Interviewer: The target is ribonuclease VapC from Opitutaceae: MLFDSEFIIRLAGQGGKPWQRRALAFIDANLDAPLYTSRICWTEFAEGCDSPAEVAAALDMFTVLEIDERVAWHASRIGRLLKGRGLHIGDNDIWIAATALAHALPLVSNNAKHFTRVPGLELRAY

The starting minibinder is: QRRRERRLKRKAAILLILFAARYKLDADEKDFLREKFKEMLEEGLSIEEVFEEIEAIIEERRK

Modelled complex:
Amino acid sequence: MLFDSEFIIRLAGQGGKPWQRRALAFIDANLDAPLYTSRICWTEFAEGCDSPAEVAAALDMFTVLEIDERVAWHASRIGRLLKGRGLHIGDNDIWIAATALAHALPLVSNNAKHFTRVPGLELRAY
Amino acid sequence: QRRRERRLKRKAAILLILFAARYKLDADEKDFLREKFKEMLEEGLSIEEVFEEIEAIIEERRK
């Protein structure tokens, strides 16, 4: 499963206790699945950190997936589709969705408004 | 039986990462928490239950 930055922020406790409980409960219920995040989500989490070491400690349970040619291809297809339909999702959200599609992973996110616009993306709320 | 043990080890590892990131634990504190997490998980507590109970203990001690 691929986790967005908001999930990681909430898991760390920065979104308050009710959200942290929901994030912890989701992890406990899905323990058999490998835990992934994107380099884009790493970057978004890092905006609130003072050093790369702080980011590494907080994300140690996640495997960070990089932007490679396969991810870039998927991002181009999403961008083309949305432009042709007059729809918008944020640039970072395009790259996150593309990472999930390139690796055939469900995306764990509560941002259904944007991510349901991406065909073939399996979205899981928490 | 191996699957259950693997799952317990993974739960304990996740808990340790969360506490180490938040509290700047030394090696002795990490070893203590690792043992405590295993004991509580073996008793059947969820990750959430272990996290909240240990968090409360640490917050009380920091006074």

Designer: All structures and binding effects here are computed, not measured, and may be mistaken.

Interviewer: The first step is Glu48→Gln + Glu52→Met, in the binder's third helix. What happens?

Designer: Both glutamates lie against target Arg21, and Glu52 forms a salt bridge with it. Predicted affinity falls, so the starting design remains the reference, the best so far. Both replacements still touch target Arg21, and Gln48 reaches target Leu24, but the salt bridge is gone. That loss is a likely cause, though the mutations aren't separated.

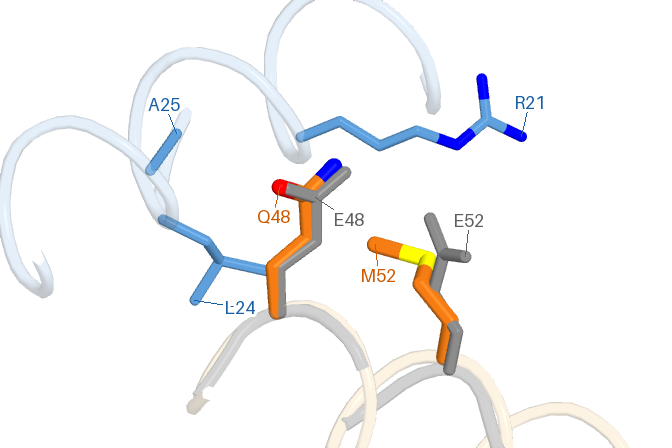
Glu48→Gln + Glu52→Met, with old side chains in gray, new ones in orange, and target Arg21, Leu24 and Ala25 in blue. Here and below, any dashes link polar atoms that lie close in one sampled model; a bond that most other predictions lack is treated as absent in the text.

Interviewer: What about Glu52→Lys?

Designer: This reverses the charge paired with target Arg21. Predicted affinity falls sharply, and the binder has no reliable placement. Repulsion between lysine and arginine is a plausible reason.

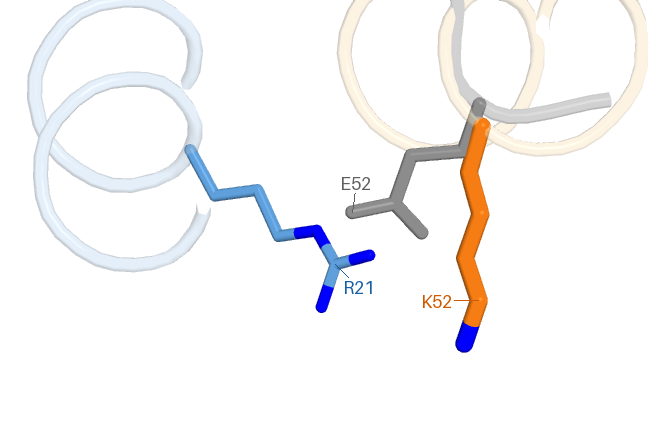
Glu52→Lys beside target Arg21.

Interviewer: And Ile14→Val, in the first helix?

Designer: Ile14 rests on target Met61. With valine, modelled affinity falls. That contact survives, but binder Arg7 leaves target Leu31. Being a carbon shorter, valine may fill this hydrophobic patch less well.

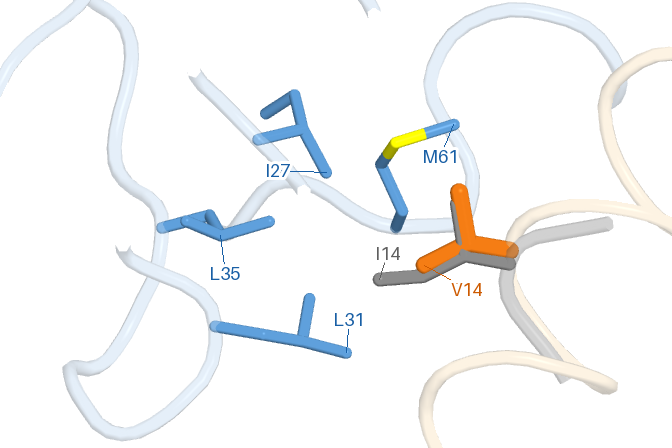
Ile14→Val among target Ile27, Leu31, Leu35 and Met61.

Interviewer: How does Leu18→Tyr + Ser46→Gly fare?

Designer: Leu18, in the first helix, nestles against target Leu11 and Met61, while Ser46, in a loop, only grazes target Asp28. There is a large fall in predicted affinity, and the bound arrangement becomes uncertain. Tyrosine may be too bulky or polar, or glycine may loosen the start of the third helix.

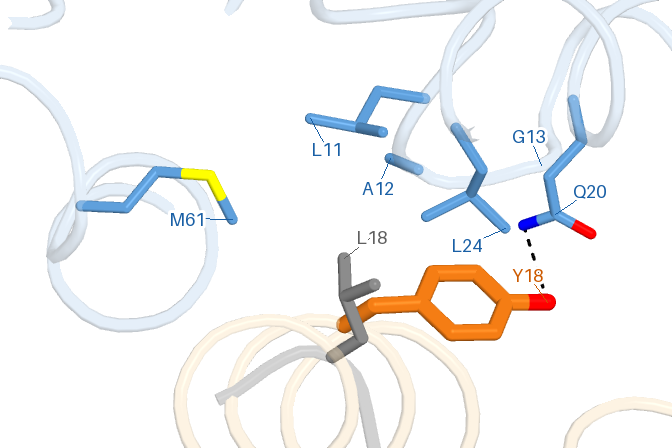
Leu18→Tyr with nearby target residues, including Leu11, Gln20, Leu24 and Met61.

Interviewer: What comes of Arg10→Leu + Ala21→Lys?

Designer: Both sit in the first helix. Arg10 leans on target Leu31 and hydrogen-bonds to the backbone of target Leu31 and Ala33, while Ala21 meets target Ala58. Expected affinity falls steeply, and no dependable complex emerges. Leucine's side chain cannot make those hydrogen bonds, and lysine may crowd the space alanine occupied. Either could be responsible.

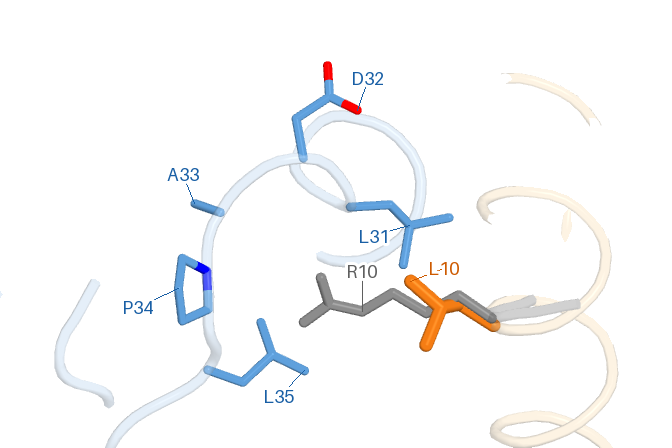
Arg10→Leu alongside the target stretch from Leu31 to Leu35.

Interviewer: And Arg7→Glu + Arg10→Glu?

Designer: Arg7 touches target Leu31 and forms a salt bridge with target Asp32, in the loop that binder Arg10 holds. Predicted affinity falls a long way, leaving the binder's position unclear. Glutamates would probably be repelled by the aspartate, and they cannot donate hydrogen bonds to backbone carbonyls.

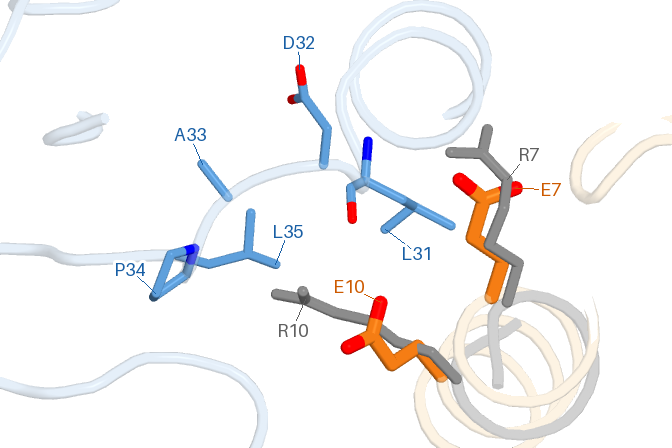
Arg7→Glu + Arg10→Glu facing target Leu31, Asp32, Ala33, Pro34 and Leu35.

Interviewer: What does Arg7→Lys do?

Designer: It keeps a positive charge where arginine meets target Leu31 and Asp32. Computed affinity falls. Lysine retains the salt bridge but loses target Leu31, which binder Ile47 now touches. This suggests that arginine's reach and shape matter as well as its charge.

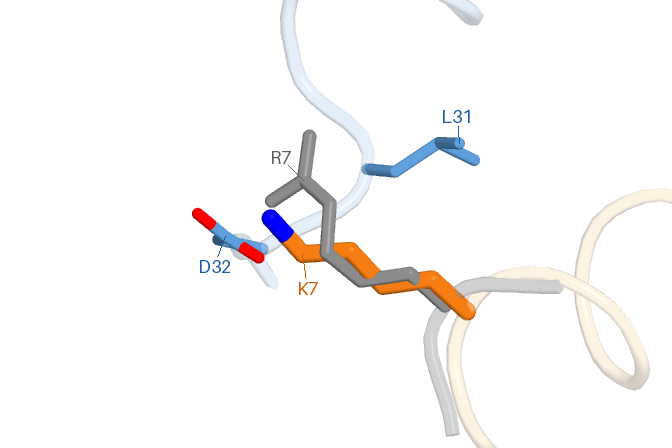
Arg7→Lys near target Leu31 and Asp32.

Interviewer: How about Leu18→Met?

Designer: The leucine against target Leu11 and Met61 gives way to another hydrophobic residue. Predicted affinity falls heavily, with no trustworthy binding geometry. The site may need leucine's branched shape, though there are no new contacts to confirm it.

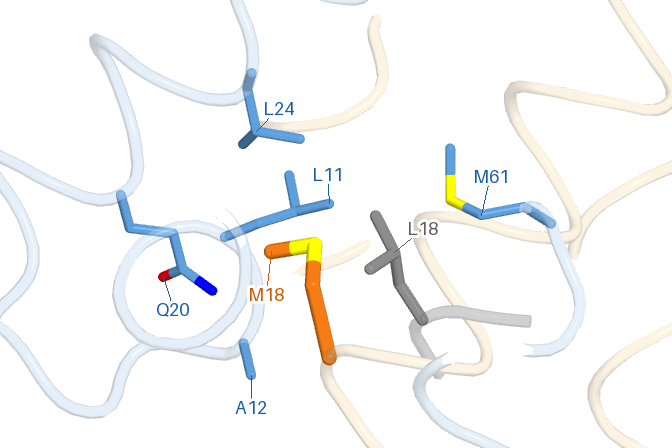
Leu18→Met amid target Leu11, Ala12, Gln20, Leu24 and Met61.

Interviewer: And Glu48→Arg?

Designer: Glu48 lies against target Arg21, and the swap brings a large fall in modelled affinity. The new arginine touches target Arg21 and Leu24. Binder Ile47 gains a backbone hydrogen bond to target Asp28 and a contact with target Leu31, which binder Arg7 loses. Bringing positive charges together probably outweighs the gains.

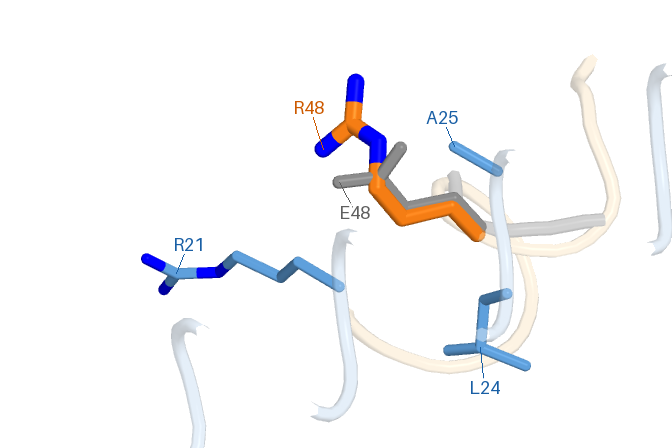
Glu48→Arg next to target Arg21, Leu24 and Ala25.

Interviewer: What happens with Glu48→Gln + Glu52→Gln?

Designer: Both glutamates at target Arg21 become neutral while keeping roughly their size. Predicted affinity falls sharply, and the binder cannot be placed with confidence. This points to a need for negative charge near that arginine, perhaps chiefly the salt bridge from Glu52.

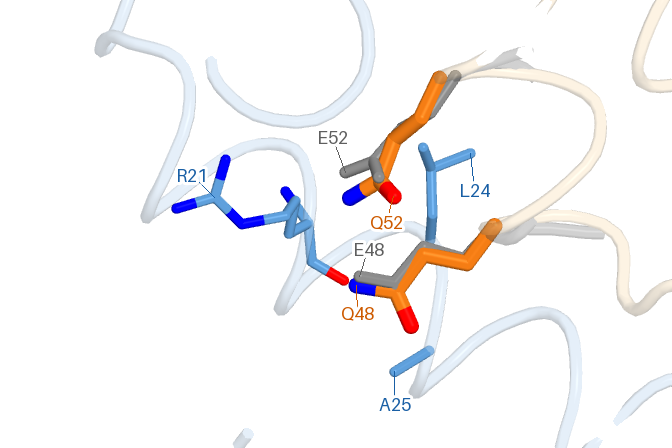
Glu48→Gln + Glu52→Gln opposite target Arg21, Leu24 and Ala25.

Interviewer: How does Lys11→Gln + Arg22→Lys fare?

Designer: In the first helix, Lys11 forms a salt bridge with target Asp28 and touches target Leu31, while Arg22 just brushes target Gln20. Predicted affinity rises, making this the reference. Gln11 hydrogen-bonds to target Asp28 and stays against target Leu31, while Lys22 has no lasting contact. Binder Arg7 moves its salt bridge from target Asp32 to Asp28 and also bonds to that residue's backbone. Binder Ile14 gains target Ile27, though Glu52 loses its packing against target Arg21. Glutamine may free the aspartate for Arg7, but neither mutation can be credited alone.

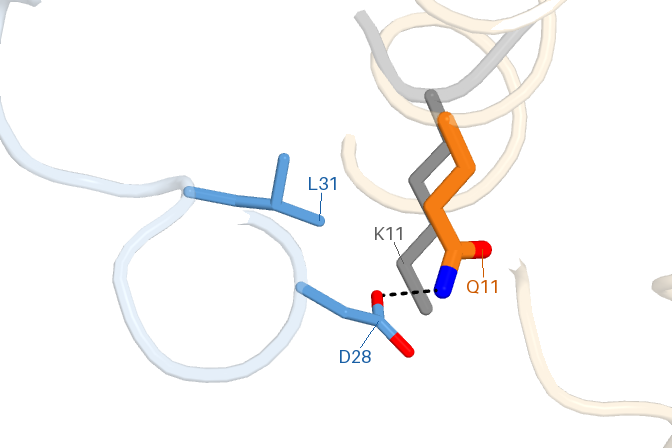
Lys11→Gln beside target Asp28 and Leu31.

Interviewer: What about Glu48→Pro?

Designer: In the new reference, Glu48 touches target Arg21, Leu24 and Ala25, with its negative charge close to target Asp28. Predicted affinity rises greatly, and this design becomes the reference. Proline keeps those contacts and adds target Asp28. Binder Glu52 settles against target Arg21 again, while binder Ala21 leaves target Ala58.

Relief of repulsion probably helps, but removing the negative charge seems insufficient, given the earlier steps with arginine and glutamine here. Proline is also compact, leaves the Glu52 salt bridge in place, and sits in the helix's first turn, where its rigid ring is often well tolerated.

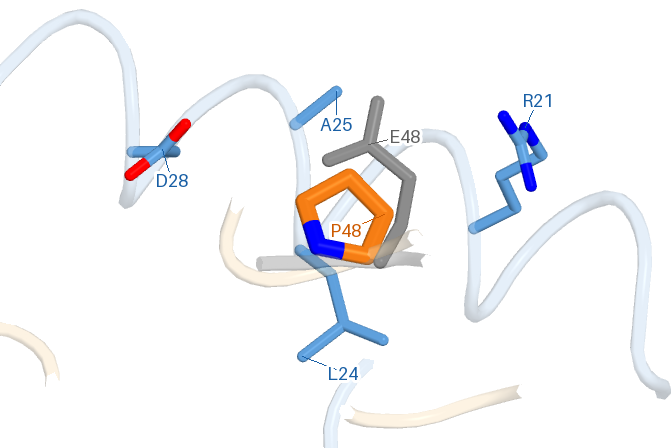
Glu48→Pro with target Arg21, Leu24, Ala25 and Asp28.

Interviewer: And Ile47→Leu + Phe51→Tyr, in the same helix?

Designer: Ile47 touches target Leu24 and Asp28, with a backbone hydrogen bond to the latter, and Phe51 lies on target Gln20 and Leu24. Expected affinity is about level, so the reference stands. Leu47 trades target Leu24 for Ile27, Tyr51 adds a hydrogen bond to target Gln20, and binder Glu55 pairs with target Lys17. Binder Ala21 regains target Ala58, but binder Ile14, Pro48 and Glu52 each lose some packing. The gains and losses may cancel.

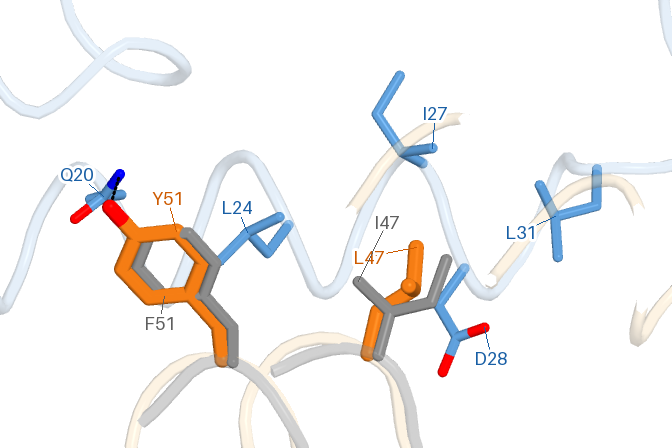
Ile47→Leu + Phe51→Tyr along target Gln20, Leu24, Ile27, Asp28 and Leu31.

Interviewer: What does Gln11→Trp do?

Designer: Gln11 hydrogen-bonds to target Asp28 and touches target Leu31. Predicted affinity falls steeply. Tryptophan keeps both interactions and reaches target Leu24 and Ile27, and binder Glu55 pairs with target Lys17. However, binder Arg7 loses its hydrogen bond to the target backbone, Ile14 loses target Ile27, and Pro48 loses target Leu24. The large ring seems to displace its neighbours.

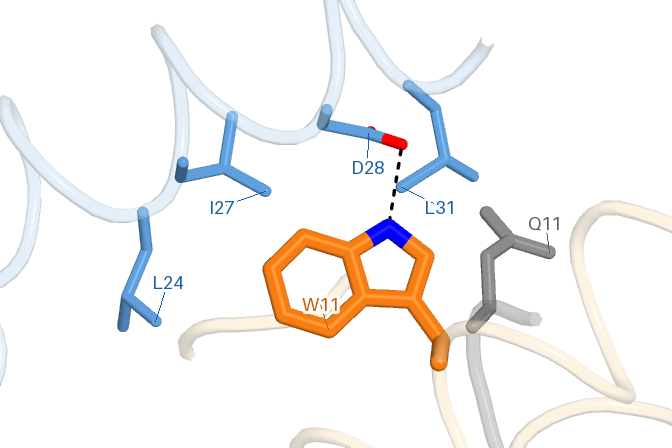
Gln11→Trp among target Leu24, Ile27, Asp28 and Leu31.

Interviewer: How about Glu52→Trp?

Designer: Glu52 rests against target Arg21 and forms a salt bridge with it. Modelled affinity falls. Tryptophan leans on target Lys17 instead, which apparently doesn't make up for the lost charge pair.

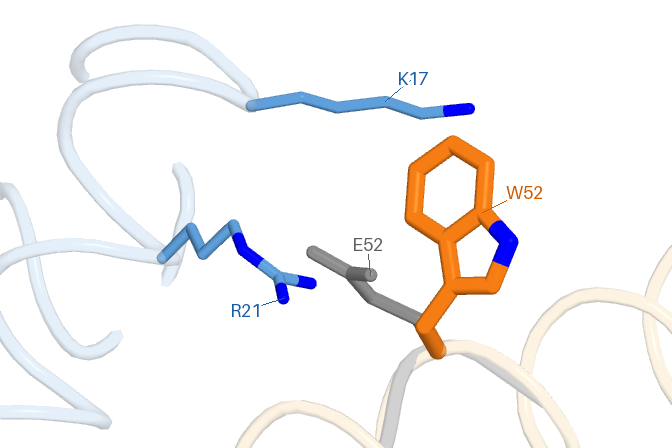
Glu52→Trp near target Lys17 and Arg21.

Interviewer: And Lys9→Glu + Asp26→Ser?

Designer: Neither Lys9, in the first helix, nor Asp26, in a loop, touches the target consistently. Predicted affinity is essentially unchanged, and the reference stays. The replacements make no lasting contact either, which probably explains the tolerance.

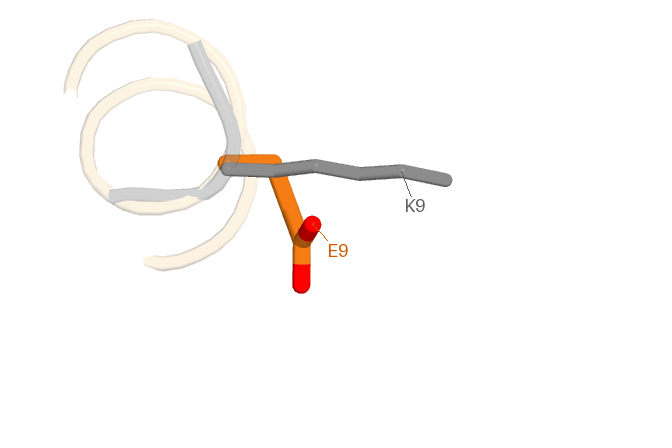
Lys9→Glu, with no target residue close enough to draw.

Interviewer: Which design is best overall?

Designer: The one carrying Lys11→Gln + Arg22→Lys + Glu48→Pro. Its predicted affinity is far above the start's, and its interface is modelled with confidence. Its sequence is: QRRRERRLKRQAAILLILFAAKYKLDADEKDFLREKFKEMLEEGLSIPEVFEEIEAIIEERRK

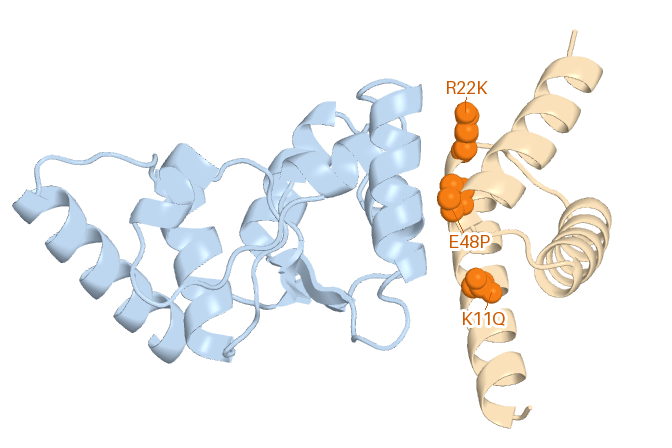
The whole final complex, with the target pale blue, the binder pale orange, and side chains that differ from the start as orange spheres.

Interviewer: What does this target want from a binder?

Designer: On the binder's first helix, the predictions favor arginines at 7 and 10, engaging target Asp28 and the backbone of target Leu31 and Ala33, with a modest polar side chain such as glutamine at 11. Further along, they favor branched hydrophobic residues around target Met61, particularly Ile14 and Leu18. Binder Ile17 shares that patch and the small Ala21 meets target Ala57, though neither is varied alone. On the third helix, they favor proline at 48, hydrophobic and aromatic side chains at 47 and 51 respectively, near target Leu24, and glutamate at 52 for target Arg21.

The predictions argue against positive charges facing target Arg21, acidic residues at binder positions 7 and 10 together, trimming Ile14, reshaping Leu18, and a bulky ring at 11 that gains contacts at its neighbours' expense.